# A two-helix minibinder against a DUF7674 family protein

We began with a 65-residue minibinder, two helices lying against a DUF7674 family protein from Micromonosporaceae. All the structures and outcomes here came from computation, not measurement.

The target sequence, possibly one domain of the protein: MTTETEFVQAFVDRFPVLRPDYDDHVEDMGELLPHVIFGVGEGFTDRIVDAYLGDDDPLDWRSVLMFFEEHFDRGDRGIDEVLVTSFLDRLPWSNQPGYDLVDQLPEQLRTRFDLLRPTAGATRDS

The starting binder: MSEERRKLYERQVEIDEEIIPPLQRIIEKYEASNGPDSPRKIAKTQRILAEFKEMLGKVEEKLRQ

In silico complex, binder last:
Amino acid sequence: MTTETEFVQAFVDRFPVLRPDYDDHVEDMGELLPHVIFGVGEGFTDRIVDAYLGDDDPLDWRSVLMFFEEHFDRGDRGIDEVLVTSFLDRLPWSNQPGYDLVDQLPEQLRTRFDLLRPTAGATRDS
Amino acid sequence: MSEERRKLYERQVEIDEEIIPPLQRIIEKYEASNGPDSPRKIAKTQRILAEFKEMLGKVEEKLRQ
Repeated sequence: MTTETEFVQAFVDRFPVLRPDYDDHVEDMGELLPHVIFGVGEGFTDRIVDAYLGDDDPLDWRSVLMFFEEHFDRGDRGIDEVLVTSFLDRLPWSNQPGYDLVDQLPEQLRTRFDLLRPTAGATRDS
Repeated sequence: MSEERRKLYERQVEIDEEIIPPLQRIIEKYEASNGPDSPRKIAKTQRILAEFKEMLGKVEEKLRQ
């Protein structure tokens, strides 16, 4: 058991619409891989961006961002690393749909995002 | 060392040590078990592994600059 694993389980418990995606991941991988479930294929990051872009999506992307902010920068390196590497770093670029979600990031997440992409308008390169 | 380069090293280590090895072990497990779903699970895991290897390559390229 790791704090990353506990974080992902708490996230899915808080947003049960994600449970089927969680169950599929565990079936396919045989275990929970926090960086993989967020950032590859139809992962959680893409699902959140899709919820932002969609109408009446059952996933409440605003509440998701607040949930991440509540857990971010609390001294837990594992949670912080998942959120940075697999969520923030995989958000759309300025020339892609959904980039406006960056303007919705709460304060601590936005501060860290700006360190990852220090030049506004940078194209996909990192 | 700048903060940007330090974050690149941290990302390299995370991908190389925490993400890729479990994916490789999962592939080996499914190859050994040879169950009816193993070919599908291997293919999916290999695709995921390739994406992280591509990400690692980009991080390593930036570290060489």

Both helices met a hydrophobic patch formed by the target's M29, L33, V36 and V40. Near the turn between them, binder residues Y30, R40, K41 and K44 gathered around the target's acidic D28. Farther along, binder R11 paired with target D89, and binder E51 with target R90.

Each design was made from the best so far, the baseline, and compared with it. Changed residues always belong to the binder, and the partners they touch to the target.

## 1. L23M, K29S and R40Q

L23 rested against L33 and V36, K29 grazed G30, and R40 formed a salt bridge with D28. The design ranked far worse, and could not be placed reliably on the target. Losing the charge beside D28 may have mattered, but three simultaneous changes left the cause open.

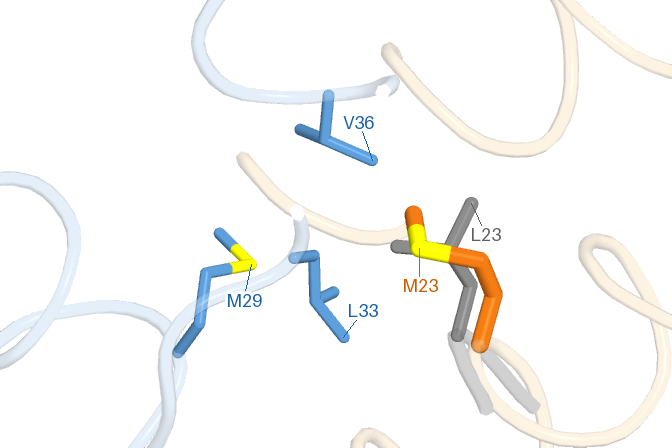
L23M overlaid on the baseline pose near target M29, L33 and V36, with the old side chain gray, the new one orange and target residues blue. In every panel, a dashed line is a polar contact in that particular model; only those that persist from model to model count as bonds in the text.

## 2. E14L, I19H and Y30V

E14 hydrogen-bonded to H35 but also lay against the similarly charged E81. I19 touched H35, and Y30 leaned on D28 and bonded to its backbone. Together, the changes were predicted to be tolerated, and the baseline stayed. L14 reached T85 and H19 kept H35, while V30 lost its hold. Relief from repulsion may have offset the lost contacts.

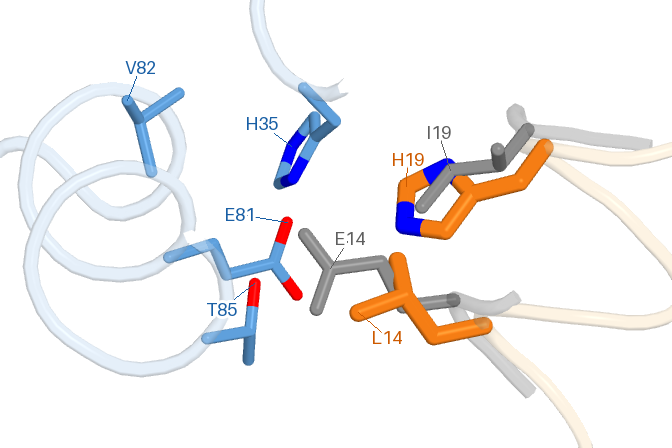
E14L and I19H beside target H35, E81, V82 and T85.

## 3. E14H, Y30Q and K62Y

E14 sat between H35 and E81, Y30 held D28, and K62 brushed the target's tail. Predicted affinity decreased. H14 preserved the contacts with H35 and E81, but Q30 only skimmed D28, Y62 hardly reached P118, and binder F52 let go of V36. Looser packing was a plausible cause.

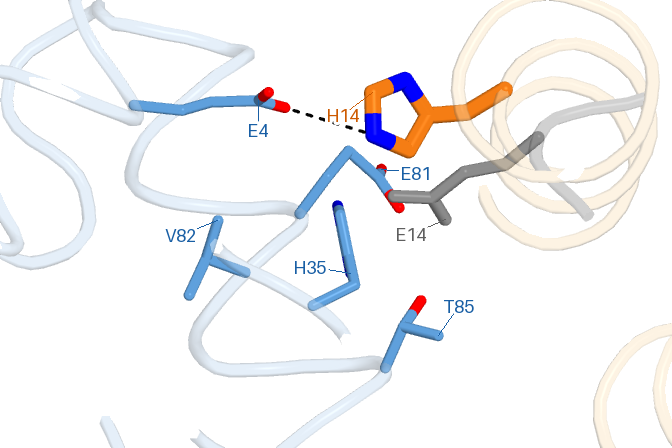
E14H among target E4, H35, E81, V82 and T85.

## 4. P22S, I26L and Y30D

P22 lay at the edge of L33, I26 nestled against M29, E31 and L33, and Y30 met D28. This design was expected to be a much weaker binder, with no dependable pose. An aspartate near D28 could have been repelled, though the other changes may also have disturbed the fit.

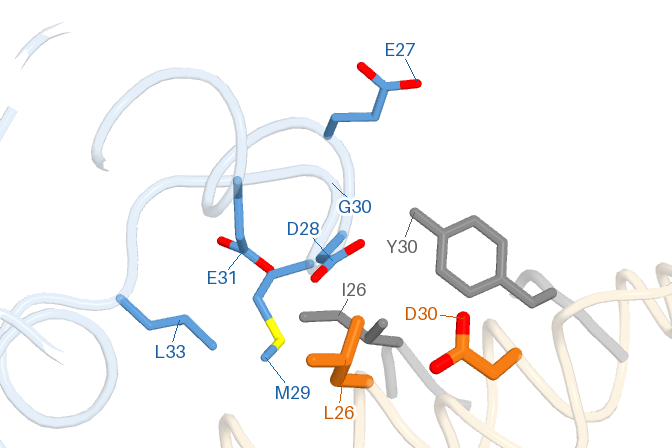
I26L and Y30D beside target E27 through E31 and L33.

## 5. K44L

K44 lay along D28 and M29 and formed a salt bridge with D28. Replacing it was predicted to be severely damaging, leaving the binding arrangement uncertain. Here we had a single change to interpret. Leucine offers hydrocarbon but neither lysine's reach nor its charge, which suggested that pairing with D28 helped anchor the binder.

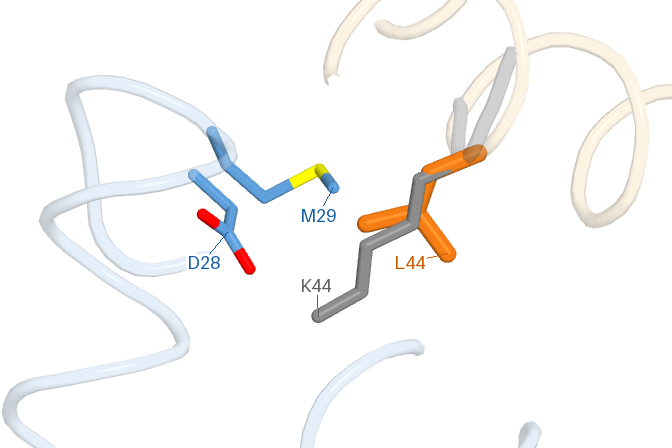
K44L overlaid on the baseline pose beside target D28 and M29.

## 6. E4A

Binder E4, early in the first helix, had no lasting partner. Predicted affinity was essentially unchanged, so the baseline stood. Alanine made no contact either, as suited a position outside the interface in this pose.

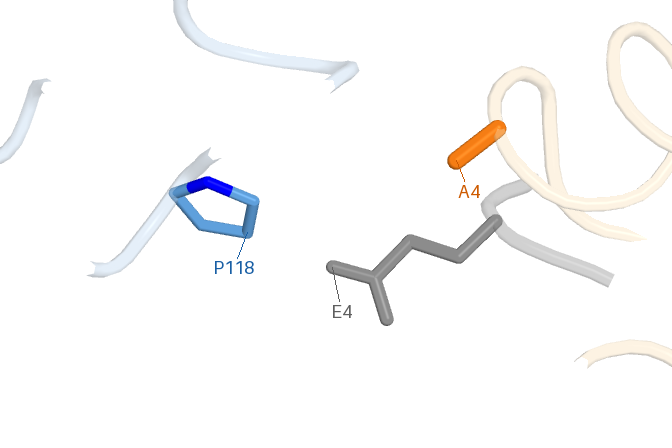
Binder change E4A near target P118.

## 7. I26G, K29F and E51Q

I26 covered M29, E31 and L33, K29 just reached G30, and E51 touched V40 while pairing with R90. Predicted affinity fell sharply, and no convincing complex emerged. Glycine removes the side chain and tends to destabilize helices, making it a reasonable suspect, although E51Q also removed a charge.

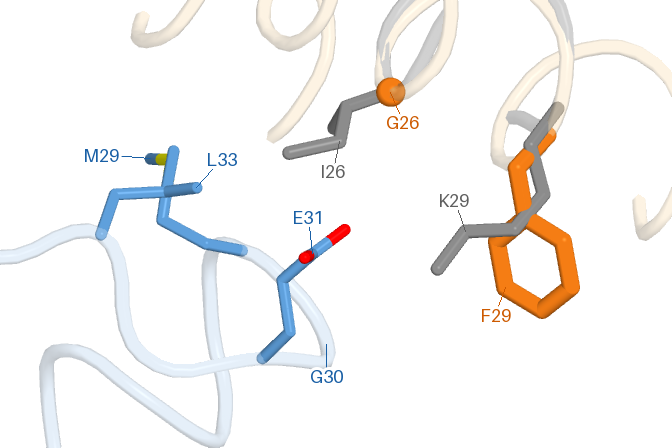
K29F and I26G overlaid on the baseline pose near target M29, G30, E31 and L33.

## 8. E14L, E18A and K62E

E14 bonded to H35 but crowded E81, E18 lay near the target's own E4, and K62 grazed D125 and S126. The design was expected to be a much stronger binder, and it became the baseline.

L14 settled against H35 and T85, A18 stayed clear of the target, and E62 formed a salt bridge with R124. Elsewhere, binder E51 gained a bond to the G41 backbone. The likely explanation was better charge matching, with acids removed near acids and one added near an arginine. No change could take sole credit, and E14L had brought no net gain with different companions in design 2.

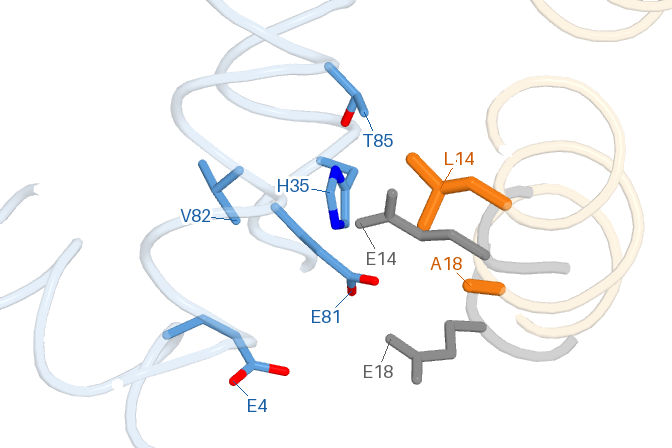
E14L and E18A near target E4, H35, E81, V82 and T85.

## 9. K7R, L14I and E51T

In the new baseline, K7 touched L116, L14 met H35 and T85, and E51 lay on V40 and bonded to G41. This design ranked about level and was not carried forward. I14 kept both partners and added E81, R7 sat near the positive R112, and T51 lost contact. Apparently either branched hydrophobe could serve at position 14, and E51 was replaceable in this combination.

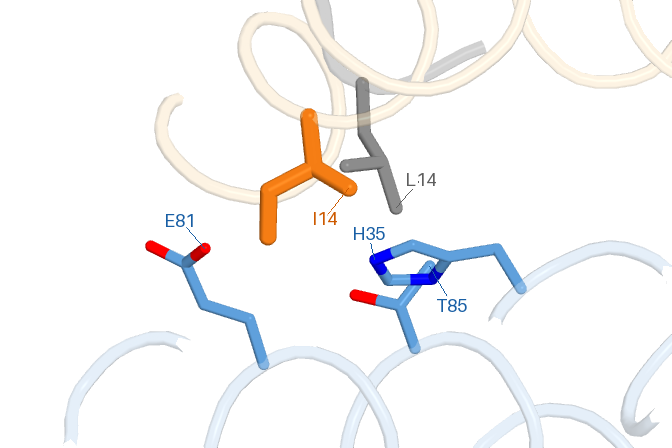
L14I against target H35, E81 and T85.

## 10. S2P, M55Y and K58D

S2 was free of the target, M55 only skimmed G39 and R90, and K58 brushed S126. Predicted affinity increased, and all three changes entered the baseline.

P2 remained free. Y55 spread across T85, D89 and R90 and hydrogen-bonded to D89, while D58 paired with R124. Tyrosine's broad ring and hydroxyl seemed suited to this polar surface, and the aspartate complemented the arginine, but their contributions were not separated.

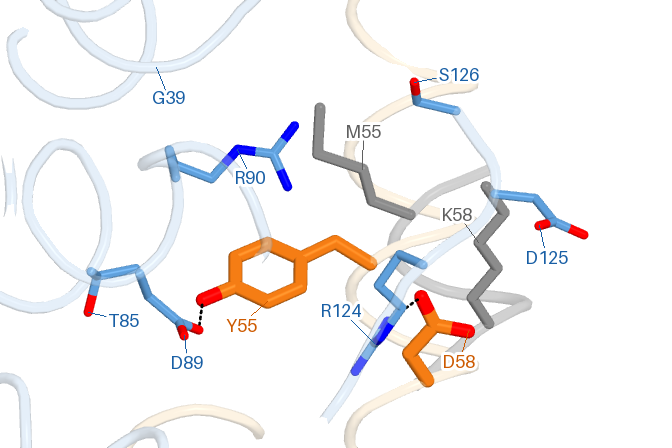
M55Y and K58D with target G39, T85, D89, R90 and R124 through S126.

## 11. E54G

E54, on the second helix, had no consistent partner. The change was predicted to be tolerated, though it was not kept. G54 touched nothing either, and any cost to the helix did not show in the ranking.

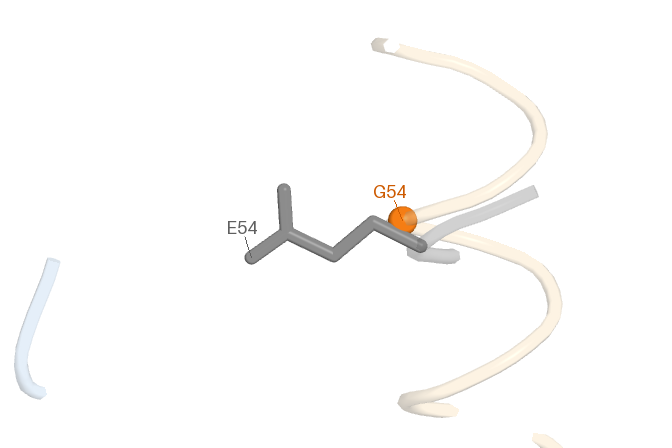
E54G, with no target residue close enough to draw.

## 12. R11L, K41R and Y55Q

R11 touched T85 and paired with D89, K41 gripped E27 and rested on D28, and Y55 covered T85, D89 and R90. Predicted affinity was far lower. L11 kept only T85, and R41 only a bond to the E27 backbone. Q55 hydrogen-bonded to the T85 backbone, D89 and R90, but lacked the ring's packing. Those bonds apparently could not repay the lost salt bridges and surface contact.

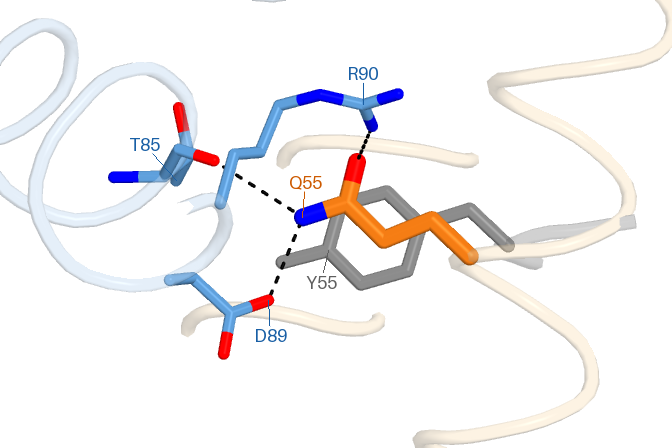
Y55Q beside target T85, D89 and R90.

## 13. I26Y, R40I and E51M

I26 rested on M29, R40 paired with D28, and E51 touched V40. The combination was predicted to be highly damaging, and its placement was unreliable. A bulky ring at position 26 or the missing charge at position 40 could have been responsible.

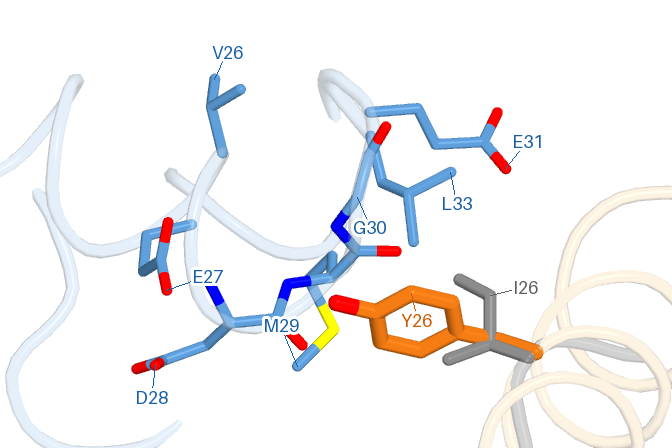
I26Y overlaid on the baseline pose near target V26 through E31 and L33.

## 14. L23E, I48V and D58E

L23 met V36, I48 lay across M29, V36 and V40, and D58 paired with R124. The design ranked far below the baseline, without a trustworthy pose. Putting a charge against the hydrophobic patch while shortening another side chain there probably undermined the packing.

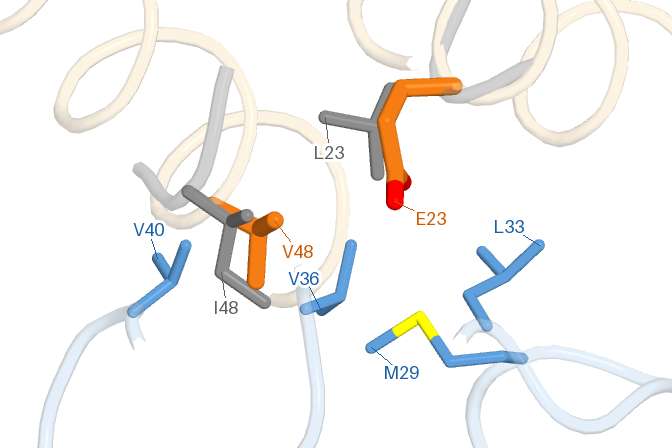
L23E and I48V near target M29, L33, V36 and V40.

## 15. K29Y, R40Y and E51L

K29 grazed M29 and G30, R40 paired with D28, and E51 lay against V40. We got a design expected to be a far weaker binder, with no well-defined position on the target. Added hydrophobic surface did not appear to replace charge pairing, though R40 had again been changed only in company.

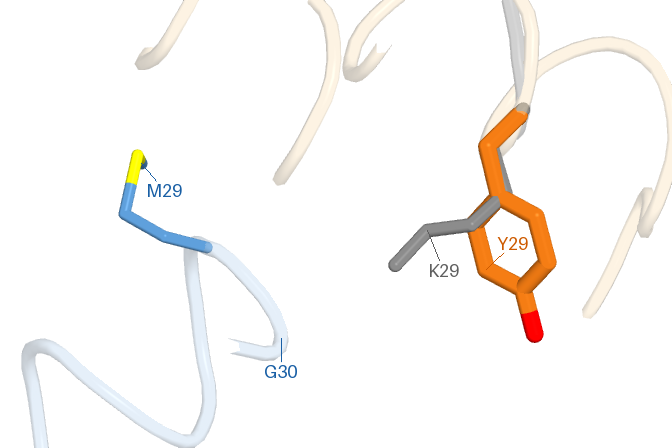
K29Y overlaid on the baseline pose beside target M29 and G30.

## 16. D16Y

D16, in the first helix, made no sustained contact. The change was predicted to be advantageous, and it joined the baseline.

Y16 came to rest on T85, and the pose shifted. Binder L8 now met L115 and L116, and binder R5 bonded to the L115 backbone. In exchange, binder R11 left T85 and D89, and binder L14 left H35. The ring seemed to favor a different seating of the helix, so the benefit may have extended well beyond its own contact.

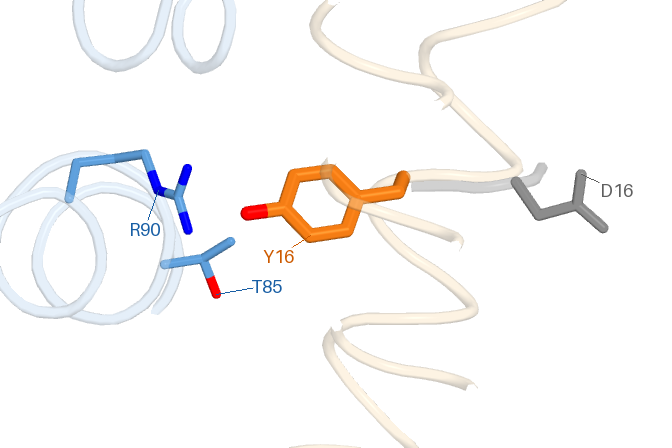
D16Y near target T85 and R90, with the earlier binder overlaid on the new pose.

## 17. R47T

R47, on the second helix, had no regular partner. Predicted affinity held about steady, and the baseline was retained. T47 did not engage the target either, suggesting that this arginine contributed little.

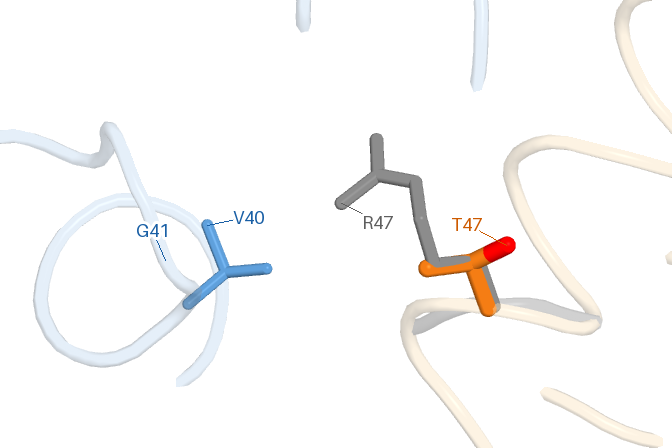
R47T near target V40 and G41.

## 18. K41E, I48P and E54R

K41 paired with E27 and touched D28, I48 spanned M29, V36 and V40, and E54 was free. The design ranked worse. E41 brought negative charge near D28, P48 kept only V40, and R54 found no partner. Binder Y30 also lost D28. Repulsion and a proline within the helix were both plausible causes.

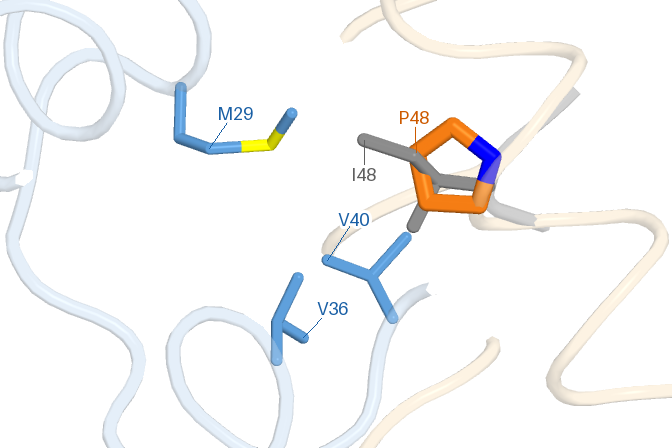
I48P beside target M29, V36 and V40.

## What this target wants from a binder

Design 16 was the best overall, carrying S2P, E14L, D16Y, E18A, M55Y, K58D and K62E. It ranked far better than the start, and its interface was predicted with confidence.

The final binder: MPEERRKLYERQVLIYEAIIPPLQRIIEKYEASNGPDSPRKIAKTQRILAEFKEYLGDVEEELRQ

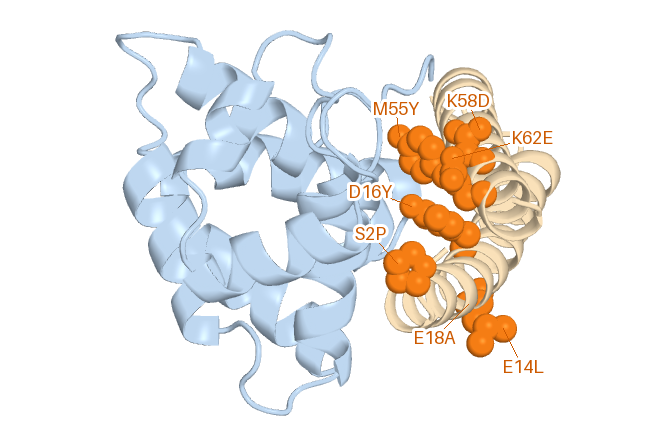
The final complex, with the target pale blue, the binder pale orange and side chains that differ from the start as orange spheres.

The predictions favored positive side chains at binder positions 40, 41 and 44, facing the target's E27 and D28, with Y30 alongside. Only K44 was tested alone. They also favored hydrophobic residues over the target's M29, H35, V36 and V40, supplied by binder I19, I26, I48 and F52.

Tyrosines suited the polar surface nearby, with binder Y16 on target T85 and binder Y55 on target R90. In the final pose, binder Q12 bonded to target T85 and D89, binder R11 paired with target E81, and binder R5, L8 and Y9 held the target's L115 to R117. Acids at binder positions 58 and 62 accompanied predicted gains, but their salt bridges with target R124 were absent from the final interface.

The predictions argued against acids facing the target's acids, against stripping positive charge from around its D28, and against charge or proline on its hydrophobic patch. Every design that altered binder L23, I26, K29 or R40 lost a reliable pose, although always alongside other changes. Binder positions 47 and 54, which lacked partners, appeared to leave the most freedom.